# Designing a minibinder against maleate isomerase

This site posed a problem of mixed chemistry: its nonpolar leucine, valine and alanine side chains lay among glutamates, an aspartate and arginines. A binder had to cover the oily surface while accommodating the charges beside it. The target was maleate isomerase from Micrococcaceae, and the binder was a 78-residue helical miniprotein. Every structure and reported effect here was computed, not measured.

Target sequence: MTSTHLPSDFQLQASDHEATPIGTVVPYDMVLDRELRRFSKDDYGFDQLDLLFTRTRFEPMAVNVGQALEISRPELIADAVRAISATRPAGYIYGCTSGSFVRGLAGERSLIEAMQSAGREASAAADLAVDTAFGEPDAEPEAHQDPTAVTTSGALVEAVQALGGIKVAAATPYDDEVGALFDQFFAEAGVDLVHTANLGLRGRIWTVPWQTTYDLVRRADTPEADVLLVSCTNLPTYQVLDRLEQDLGKPVISANQATVWAALRQAGRDYFGPGAALRSLSGAPAEPAVAA

Starting binder: SRLSADDLSEEEYYALLIIAIRLLAKSGSEEFFDEFLKAYNRMEDGDADGERELKEVVKKQAEESGDDNEELLDIFSN

Predicted starting complex, target first:
């Protein structure tokens, strides 16, 4: 198939075909890799992030505080970062809501530091291995920027703050015990959670139909809330965010949306996925009318 | 016992969990973490001694760290 329609000045730009590689650590029970990829697409349907997934070790547990603590062990996360770093990703994601909030705000910050430290170490080792194999054993290491790092719960806080959210209502799939740690994390971050609605689930969260998520968010909403927050990286939200924002007349953010939004911002890219509120925070110029 | 003054209220239990996790972050002790999870899992499995063991593990760690948290004093006085 040949094309005679390309303009003579047509030129591929790196951003048209190049995605930013991001090492993406998810817990053993995560099943929404596809949703994270969907959120990363630009207006033309191209991925802006190359999400390089790895999973933590299998831990046959119910969704509870113990599970959240086990799947968020810093050495476990660091090992996963090392495992995906041979190709030198630009940054890392820990794609787990409960794992990133269970240890509180200080714990979330420690996970960020652990991922960045493990990433720096692994990148240095990869550079040395290449230099040695290439016959340049004394080559000076090339200066690189530190890798970025995002956790889902850190991204949710950042998104709420970027939207100017003062009073937030939250919808979570969790039981009340995990919900109490969720509430504590956001209180530590200075977010006023005025209402929380919990589904009370202890597993199989990815099976929740979008209609149930829709109803849960509506139950969480109160007149006092400025922003709605939908928790959990295993709770599907891609297809409901626009509808929820339209029907509630308020910003609605979700775990996977915020995770990708934060990673895109750190990569110097705009968010084009569903959820107009977060999309409006991009500084991109108006879309040219002929780009379609 | 449903009449026992030693049972934690829901609020006290959540406070205990939050305090335990704070102590874990402060100490970084794998031994404490393992003891905490063992007691937590016994309680989750319905063991009658699980809650008491959990309180004892957290109290021991708080004493070893020199923590004077007023919430801990209230919880342990029950």
């Amino acid at each position: 198939m040949t094309s005679t329609h390309l303009p003579s000045d047509f030129q591929l730009q790196a951003s048209d075909h190049e995605a930013t590689p991001i090492g993406t650590v998810v817990p053993y029970d995560m099943v929404l890799d596809r949703e994270l990829r969907r959120f990363s697409k630009d207006d033309y349907g191209f991925d802006q992030l190359d999400l390089l997934f790895t999973r933590t070790r299998f831990e046959p547990m119910a969704v509870n505080v113990g599970q959240a603590l086990e799947i968020s062990r810093p050495e476990l996360i660091a090992d996963a970062v090392r495992a995906i770093s041979a190709t030198r990703p630009a940054g890392y994601i820990y794609g787990c809501t409960s794992g990133s909030f269970v240890r509180g705000l200080a714990g979330e910050r420690s996970l960020i530091e652990a991922m960045q430290s493990a990433g720096r170490e692994a990148s240095a080792a990869a550079d040395l291995a290449v230099d040695t194999a290439f016959g340049e054993p004394d080559a000076e290491p090339e200066a690189h920027q530190d890798p970025t790092a995002v956790t889902t719960s850190g991204a949710l806080v950042e998104a709420v703050q970027a939207l100017g959210g003062i009073k937030v209502a939250a919808a979570t799939p969790y039981d009340d015990e995990v919900g109490a740690l969720f509430d504590q994390f956001f209180a530590e971050a200075g977010v006023d959670l005025v209402h929380t609605a919990n589904l009370g689930l202890r597993g199989r969260i990815w099976t929740v139909p979008w209609q149930t998520t829709y109803d849960l968010v509506r139950r969480a909403d109160t007149p006092e809330a400025d922003v709605l927050l939908v928790s959990c990286t295993n709770l599907p939200t891609y297809q409901v965010l626009d509808r929820l924002e339209q029907d509630l007349g308020k910003p609605v953010i979700s775990a996977n949306q915020a995770t990708v939004w934060a990673a895109l911002r750190q990569a110097g890219r705009d968010y084009f996925g569903p959820g107009a509120a977060l999309r409006s925070l991009s500084g991109a110029p108006a879309e040219p009318a002929v780009a379609a | 016992s449903r009449l026992s003054a030693d049972d934690l209220s829901e609020e006290e239990y959540y406070a205990l969990l939050i305090i335990a996790i704070r102590l874990l972050a402060k100490s970084g002790s794998e031994e404490f973490f393992d003891e905490f999870l063992k007691a937590y899992n016994r309680m989750e499995d319905g063991d009658a001694d699980g809650e008491r063991e959990l309180k004892e593990v957290v109290k021991k760690q708080a004493e070893e760290s020199g923590d004077d948290n007023e919430e801990l004093l209230d919880i342990f006085s029950n």

Binder residues discussed below have numbers of 51 or less, and target residues have numbers of 64 or more. Each variant was made from the best design so far and compared with it.

## The two binder helices

The first variant combined L17I, I21V, R22W and E44Y. Binder L17 had packed against target E177 and L181, and I21 against L69, V102, R103 and L181. R22 had no lasting contact, while E44 formed a salt bridge with R202 near the like-charged E177. Predicted binding was greatly reduced. No reliable pose emerged, so the responsible change could not be identified.

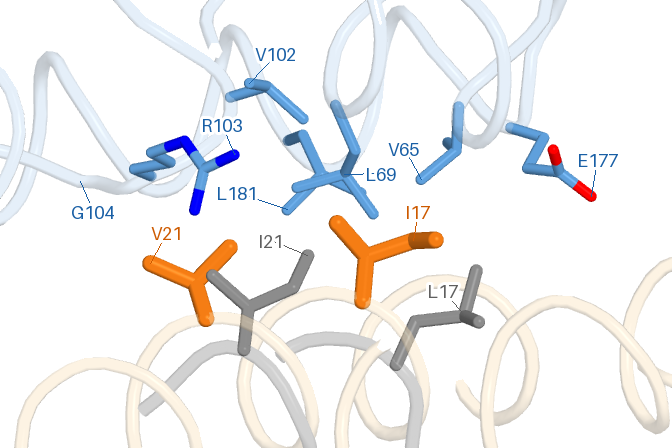
I21V and L17I overlaid on the earlier pose near L69, V102, E177 and L181, with old side chains gray, new ones orange and target residues blue. Throughout, dashed lines are the polar contacts of just the one model drawn; some don't hold up in repeat predictions, and the text doesn't count them.

Next came Y14F, L24H and F33W. Y14 had rested on target D176, E177 and A180, L24 had grazed R103, and F33 had lain against L69 and R73. This was a much poorer predicted binder, and its placement was uncertain. The bulkier tryptophan or the polar histidine may have fitted badly.

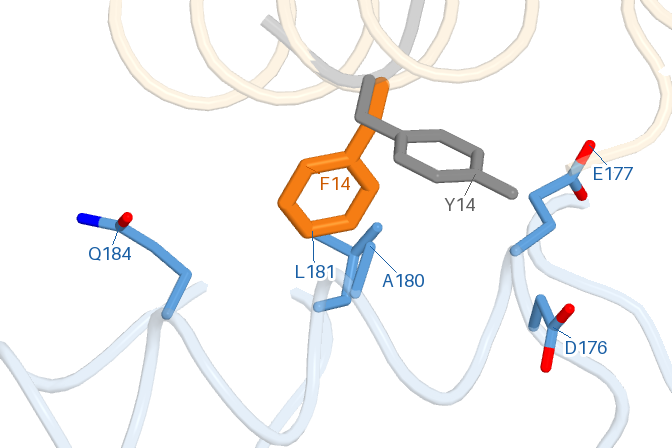
Y14F overlaid on the earlier pose beside D176, E177 and A180.

Y13F, Y14W, Y40E and E44G altered four residues around target E177. Both Y13 and Y40 had hydrogen-bonded to it, and Y40 also bonded to the V65 backbone and covered N64 through G66. Y14 had packed on E177, and E44 had paired with R202. Predicted binding fell sharply, leaving no dependable pose. Exchanging two hydrogen-bond donors for a bare ring and another acid probably suited E177 poorly.

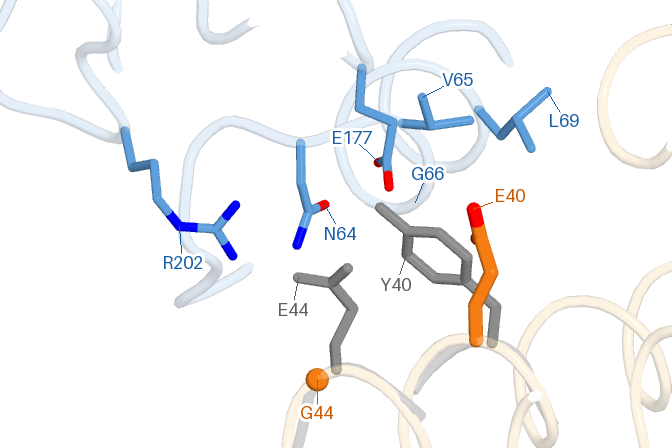
Y40E and E44G overlaid on the earlier pose near V65, E177 and R202.

The following variant carried I18V, A25V, K26A and E44D. I18 had touched target Q184, A25 and K26 had no steady partners, and E44 sat between R202 and E177. Predicted binding was improved, and all four changes were carried forward. V18 still met Q184, V25 reached R103 and G107, A26 stayed free, and L37 gained G66. D44 kept the R202 salt bridge, added a hydrogen bond to N64 and no longer lay close to E177. The shorter acid plausibly eased repulsion, although its contribution was not isolated.

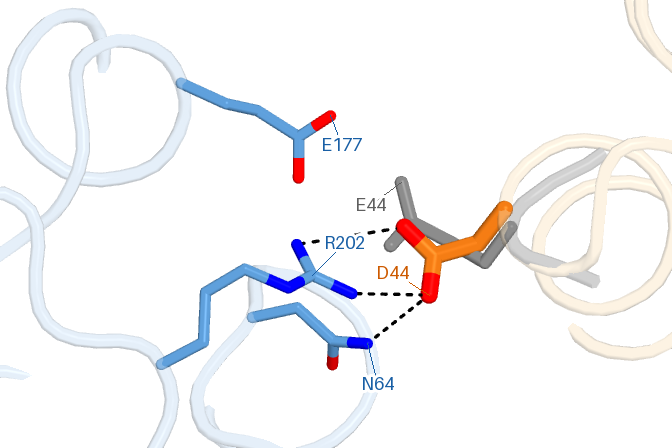
E44D with target N64, E177 and R202.

## The E177 region and its flanks

Y14H, E30W and Y40L were then tried together. In the best design so far, Y14 packed on target E177 and A180, E30 paired with R73 near the acidic E75, and Y40 bonded to V65 and E177. The variant was a poorer predicted binder. H14 touched D176 and A180, W30 traded the salt bridge for packing on E75, and L40 retained only a contact with V65. The lost polar interactions were a likely cost.

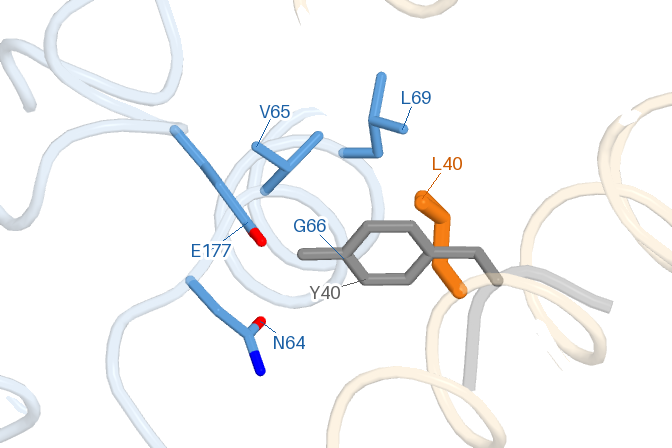
Y40L beside target N64, V65, G66 and E177.

L17R, I21V and F33I changed three nonpolar contacts: L17 with target E177, I21 with V102, R103 and L181, and F33 with L69 and R73. Predicted binding was greatly reduced, and the binder could not be placed reliably. Arginine might have paired with E177 in principle, but its long, charged side chain may not have fitted here.

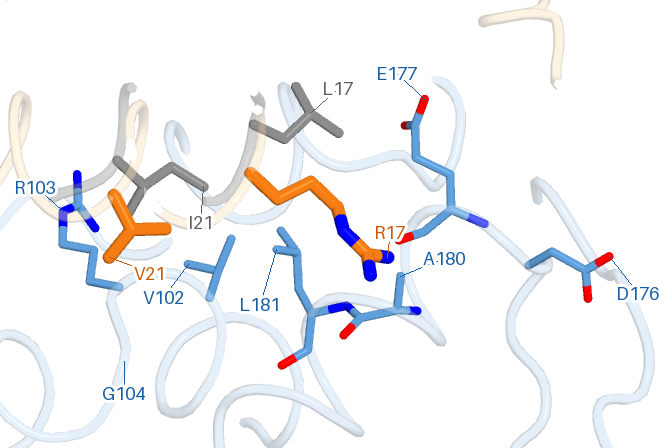
I21V and L17R overlaid on the earlier pose near V102, R103, E177 and L181.

Another variant brought V25Q, E30K, F33W and D44L. V25 had contacted target R103 and G107, E30 and F33 had met R73, and D44 had engaged N64 and R202. A much poorer predicted binder resulted, without a trustworthy pose. Removing both acids, and putting a positive charge near R73, probably spoiled the charge match.

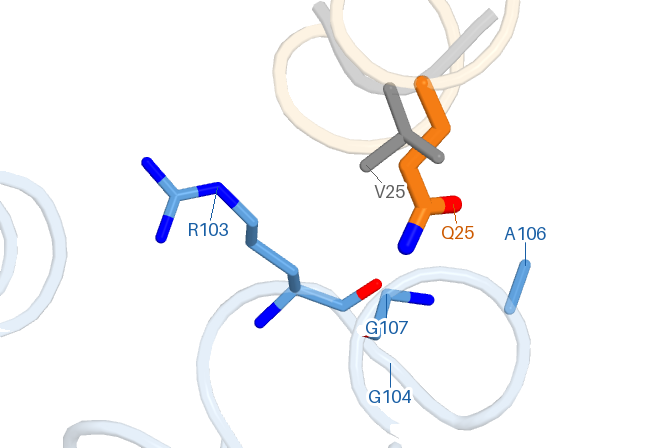
V25Q overlaid on the earlier pose near R103 and G107.

Y13N, Y14L and L17A replaced three residues lying against target E177, while E30K reversed the charge of a partner of R73. Predicted binding dropped steeply. The pose was uncertain, but smaller side chains may have left E177 poorly covered, and lysine could have repelled R73.

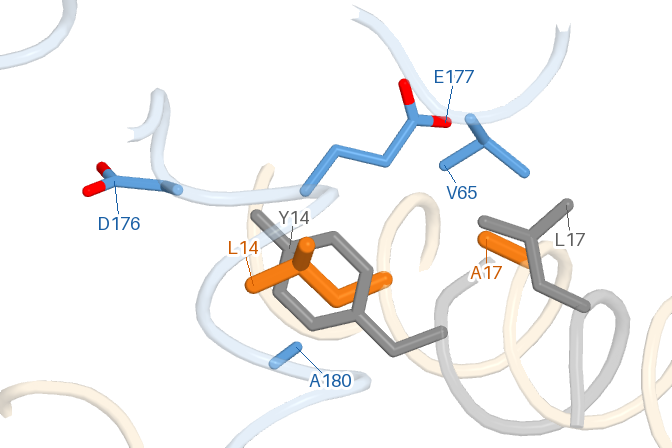
Y14L and L17A with target V65, D176, E177 and A180.

Y14R, L24I and Y40M followed. Y14 had covered target E177 and A180, L24 had brushed L69 and R103, and Y40 had made its two hydrogen bonds. Predicted binding was reduced. R14 touched only A180, I24 remained marginal, and M40 met only V65. Like leucine, methionine lacked the hydroxyl for those bonds, a probable weakness shared by both variants.

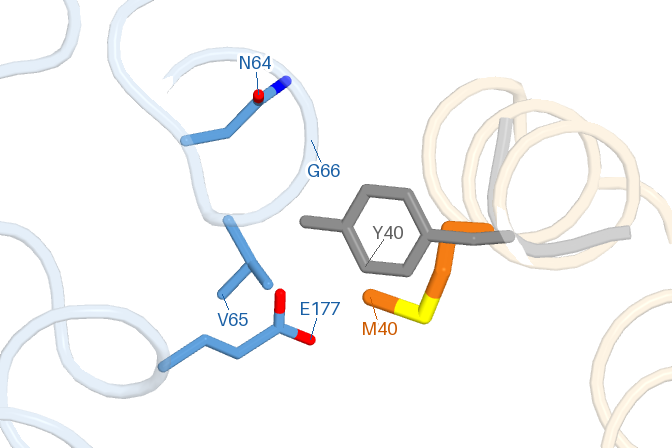
Y40M beside target N64, V65, G66 and E177.

## The L69 patch and the outer contacts

The next changes were Y13D, L17F, V25I and L37Q. Y13 and L17 had contacted target E177, V25 had met R103 and G107, and L37 had packed on G66, L69 and E70. This was a far poorer predicted binder, with no settled pose. An acid facing E177 and a polar group on the L69 patch were both plausible liabilities.

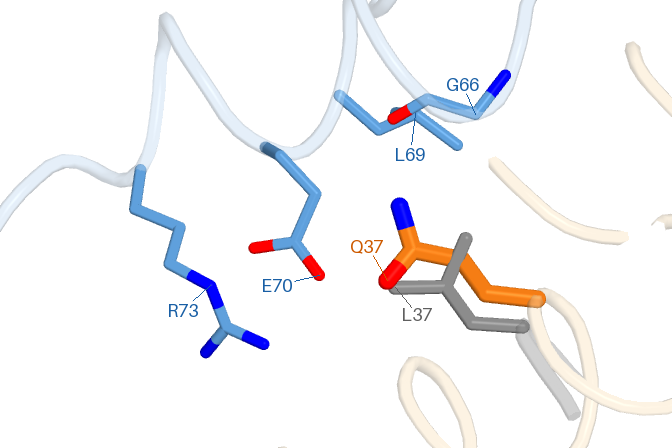
L37Q overlaid on the earlier pose near G66, L69 and E70.

I19F, A20G and F33Y came next. Neither I19 nor A20 had a steady target contact, whereas F33 lay on L69 and R73. The variant was a better predicted binder and became the best design so far. Y33 kept that packing, extended it to E70, and hydrogen-bonded to both E70 and the L69 backbone. Binder L24 now packed on L69, while D34 lost its salt bridge with R73. The added hydroxyl was the likeliest benefit, though F19 and G20, still without contacts, could have acted indirectly.

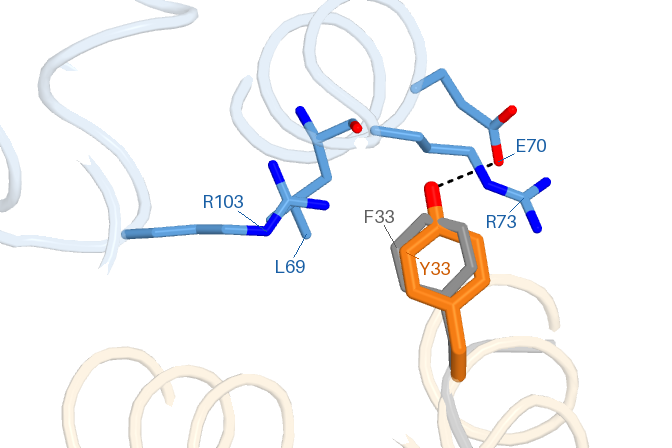
F33Y with target L69, E70 and R73.

D6A, Y14L and I21V were added to that design. D6 was a loop residue without steady contacts, Y14 met target E177 and A180, and I21 met L69, V102, R103 and L181. Predicted binding was essentially unchanged, and the changes were not kept. L14 preserved its packing and added D176. V21 lost V102 and R103, but L17 gained V65 and V18 gained A180 and L181, perhaps compensating. Valine at 21 was therefore tolerable in this setting.

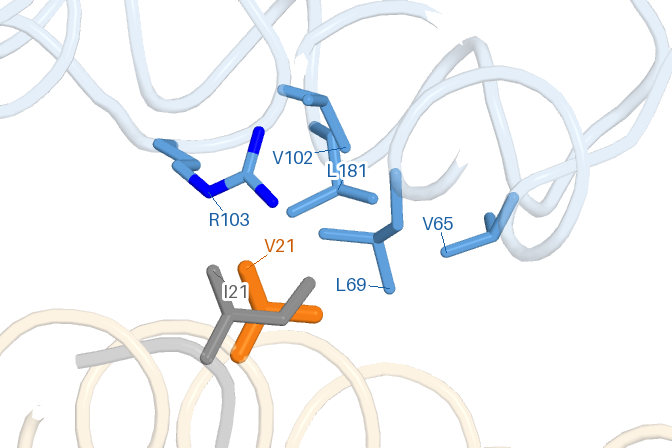
I21V among target V65, L69, V102, R103 and L181.

L24N, Y33H, Y40L and D44N altered L24's packing on target L69, the hydrogen bonds of both tyrosines, and D44's contacts with N64 and R202. Predicted binding was greatly reduced, and no credible pose remained. Disturbing polar anchors all along the second helix probably cost too much.

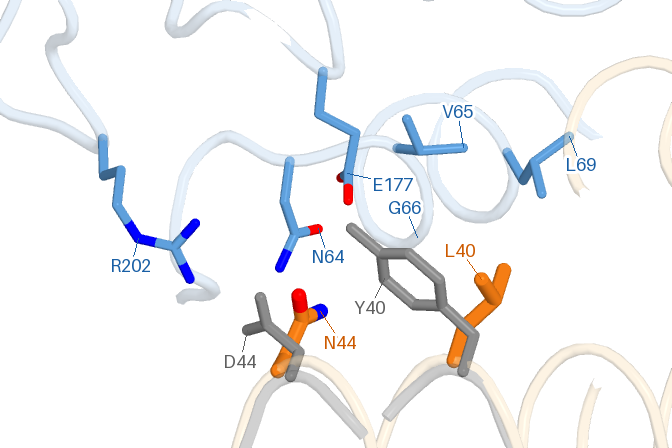
Y40L and D44N overlaid on the earlier pose near N64, V65, E177 and R202.

Y14L was also combined with L24I and E51L. Y14 had packed on target E177 and A180, L24 on L69, and E51 on nothing consistently. Predicted binding stayed about level, so the best design so far stood. L14 kept both partners, while I24 and L51 had no steady ones. Position 14 apparently did not need an aromatic ring.

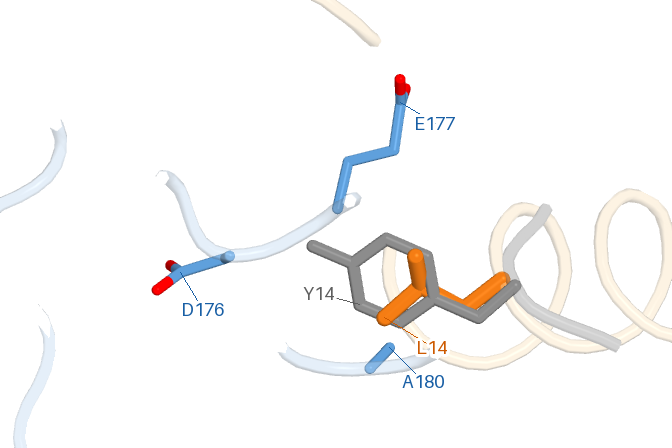
Y14L beside target D176, E177 and A180.

In L24I, V25A, A26K and D49E, the first two changes affected contacts with target L69 and R103 respectively, and the others lay at noncontacting positions. Predicted binding was again about the same, and nothing was carried forward. I24 only skimmed L69, A25 lost R103, and I21 lost L181. Those contacts appeared dispensable, which also argued against V25 alone explaining the earlier improvement.

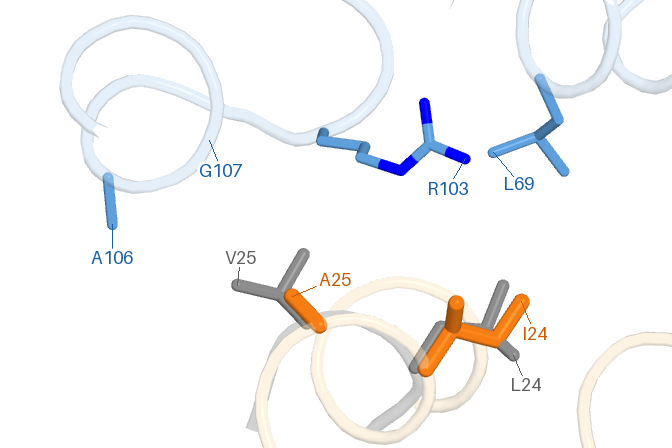
L24I and V25A near target L69, R103 and G107.

L24K, F36N and L37G replaced two residues that packed on target L69 and, in L37, one that covered G66 and E70. The result was a much poorer predicted binder whose position could not be trusted. Stripping nonpolar cover from this patch was a likely cause, and glycine may also have weakened the helix.

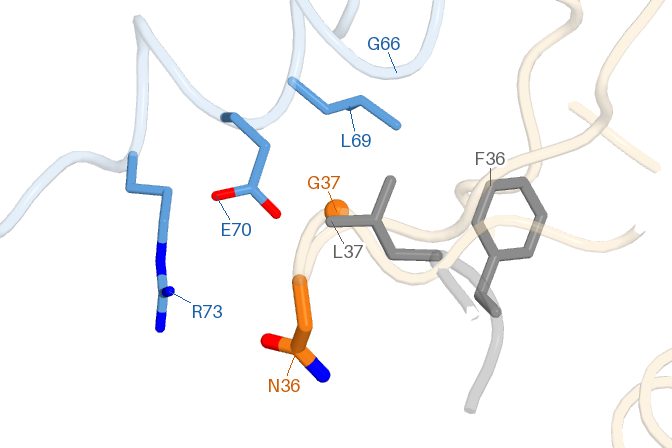
L37G and F36N overlaid on the earlier pose near G66, L69 and E70.

## The whole interface

The best design overall carried I18V, I19F, A20G, A25V, K26A, F33Y and E44D. It was a better predicted binder than the start, with a confidently modelled interface.

Final binder: SRLSADDLSEEEYYALLVFGIRLLVASGSEEFYDEFLKAYNRMDDGDADGERELKEVVKKQAEESGDDNEELLDIFSN

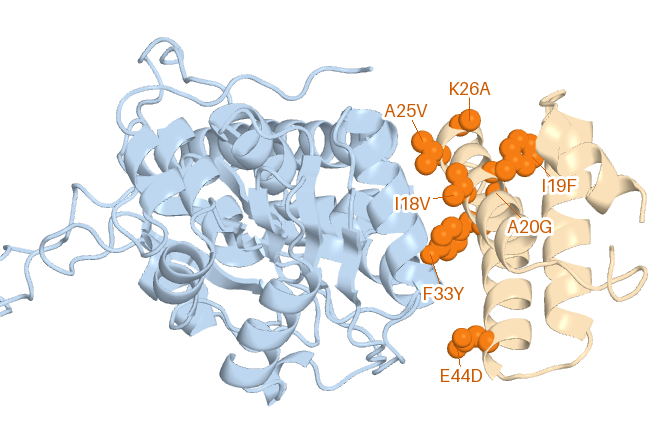
The final complex, with the target pale blue, the binder pale orange and side chains differing from the start as orange spheres.

The predictions favored a nonpolar center bordered by hydrogen-bonding tyrosines and well-placed acids, although no change was tested alone. On the binder, Y13 and Y40 bonded to target E177, Y40 also to the V65 backbone, and Y33 to E70 and the L69 backbone. L17, I21, F36 and L37 supplied hydrophobic packing. A short acid at 44 suited N64 and R202, and E30 complemented R73. Position 14 accepted leucine, 21 valine, 24 isoleucine and 25 alanine.

The predictions argued against removing the tyrosines at 13 and 40, adding acids beside E177, losing the acids that faced R73 and R202, and placing polar residues or glycine where nonpolar side chains covered the L69 patch.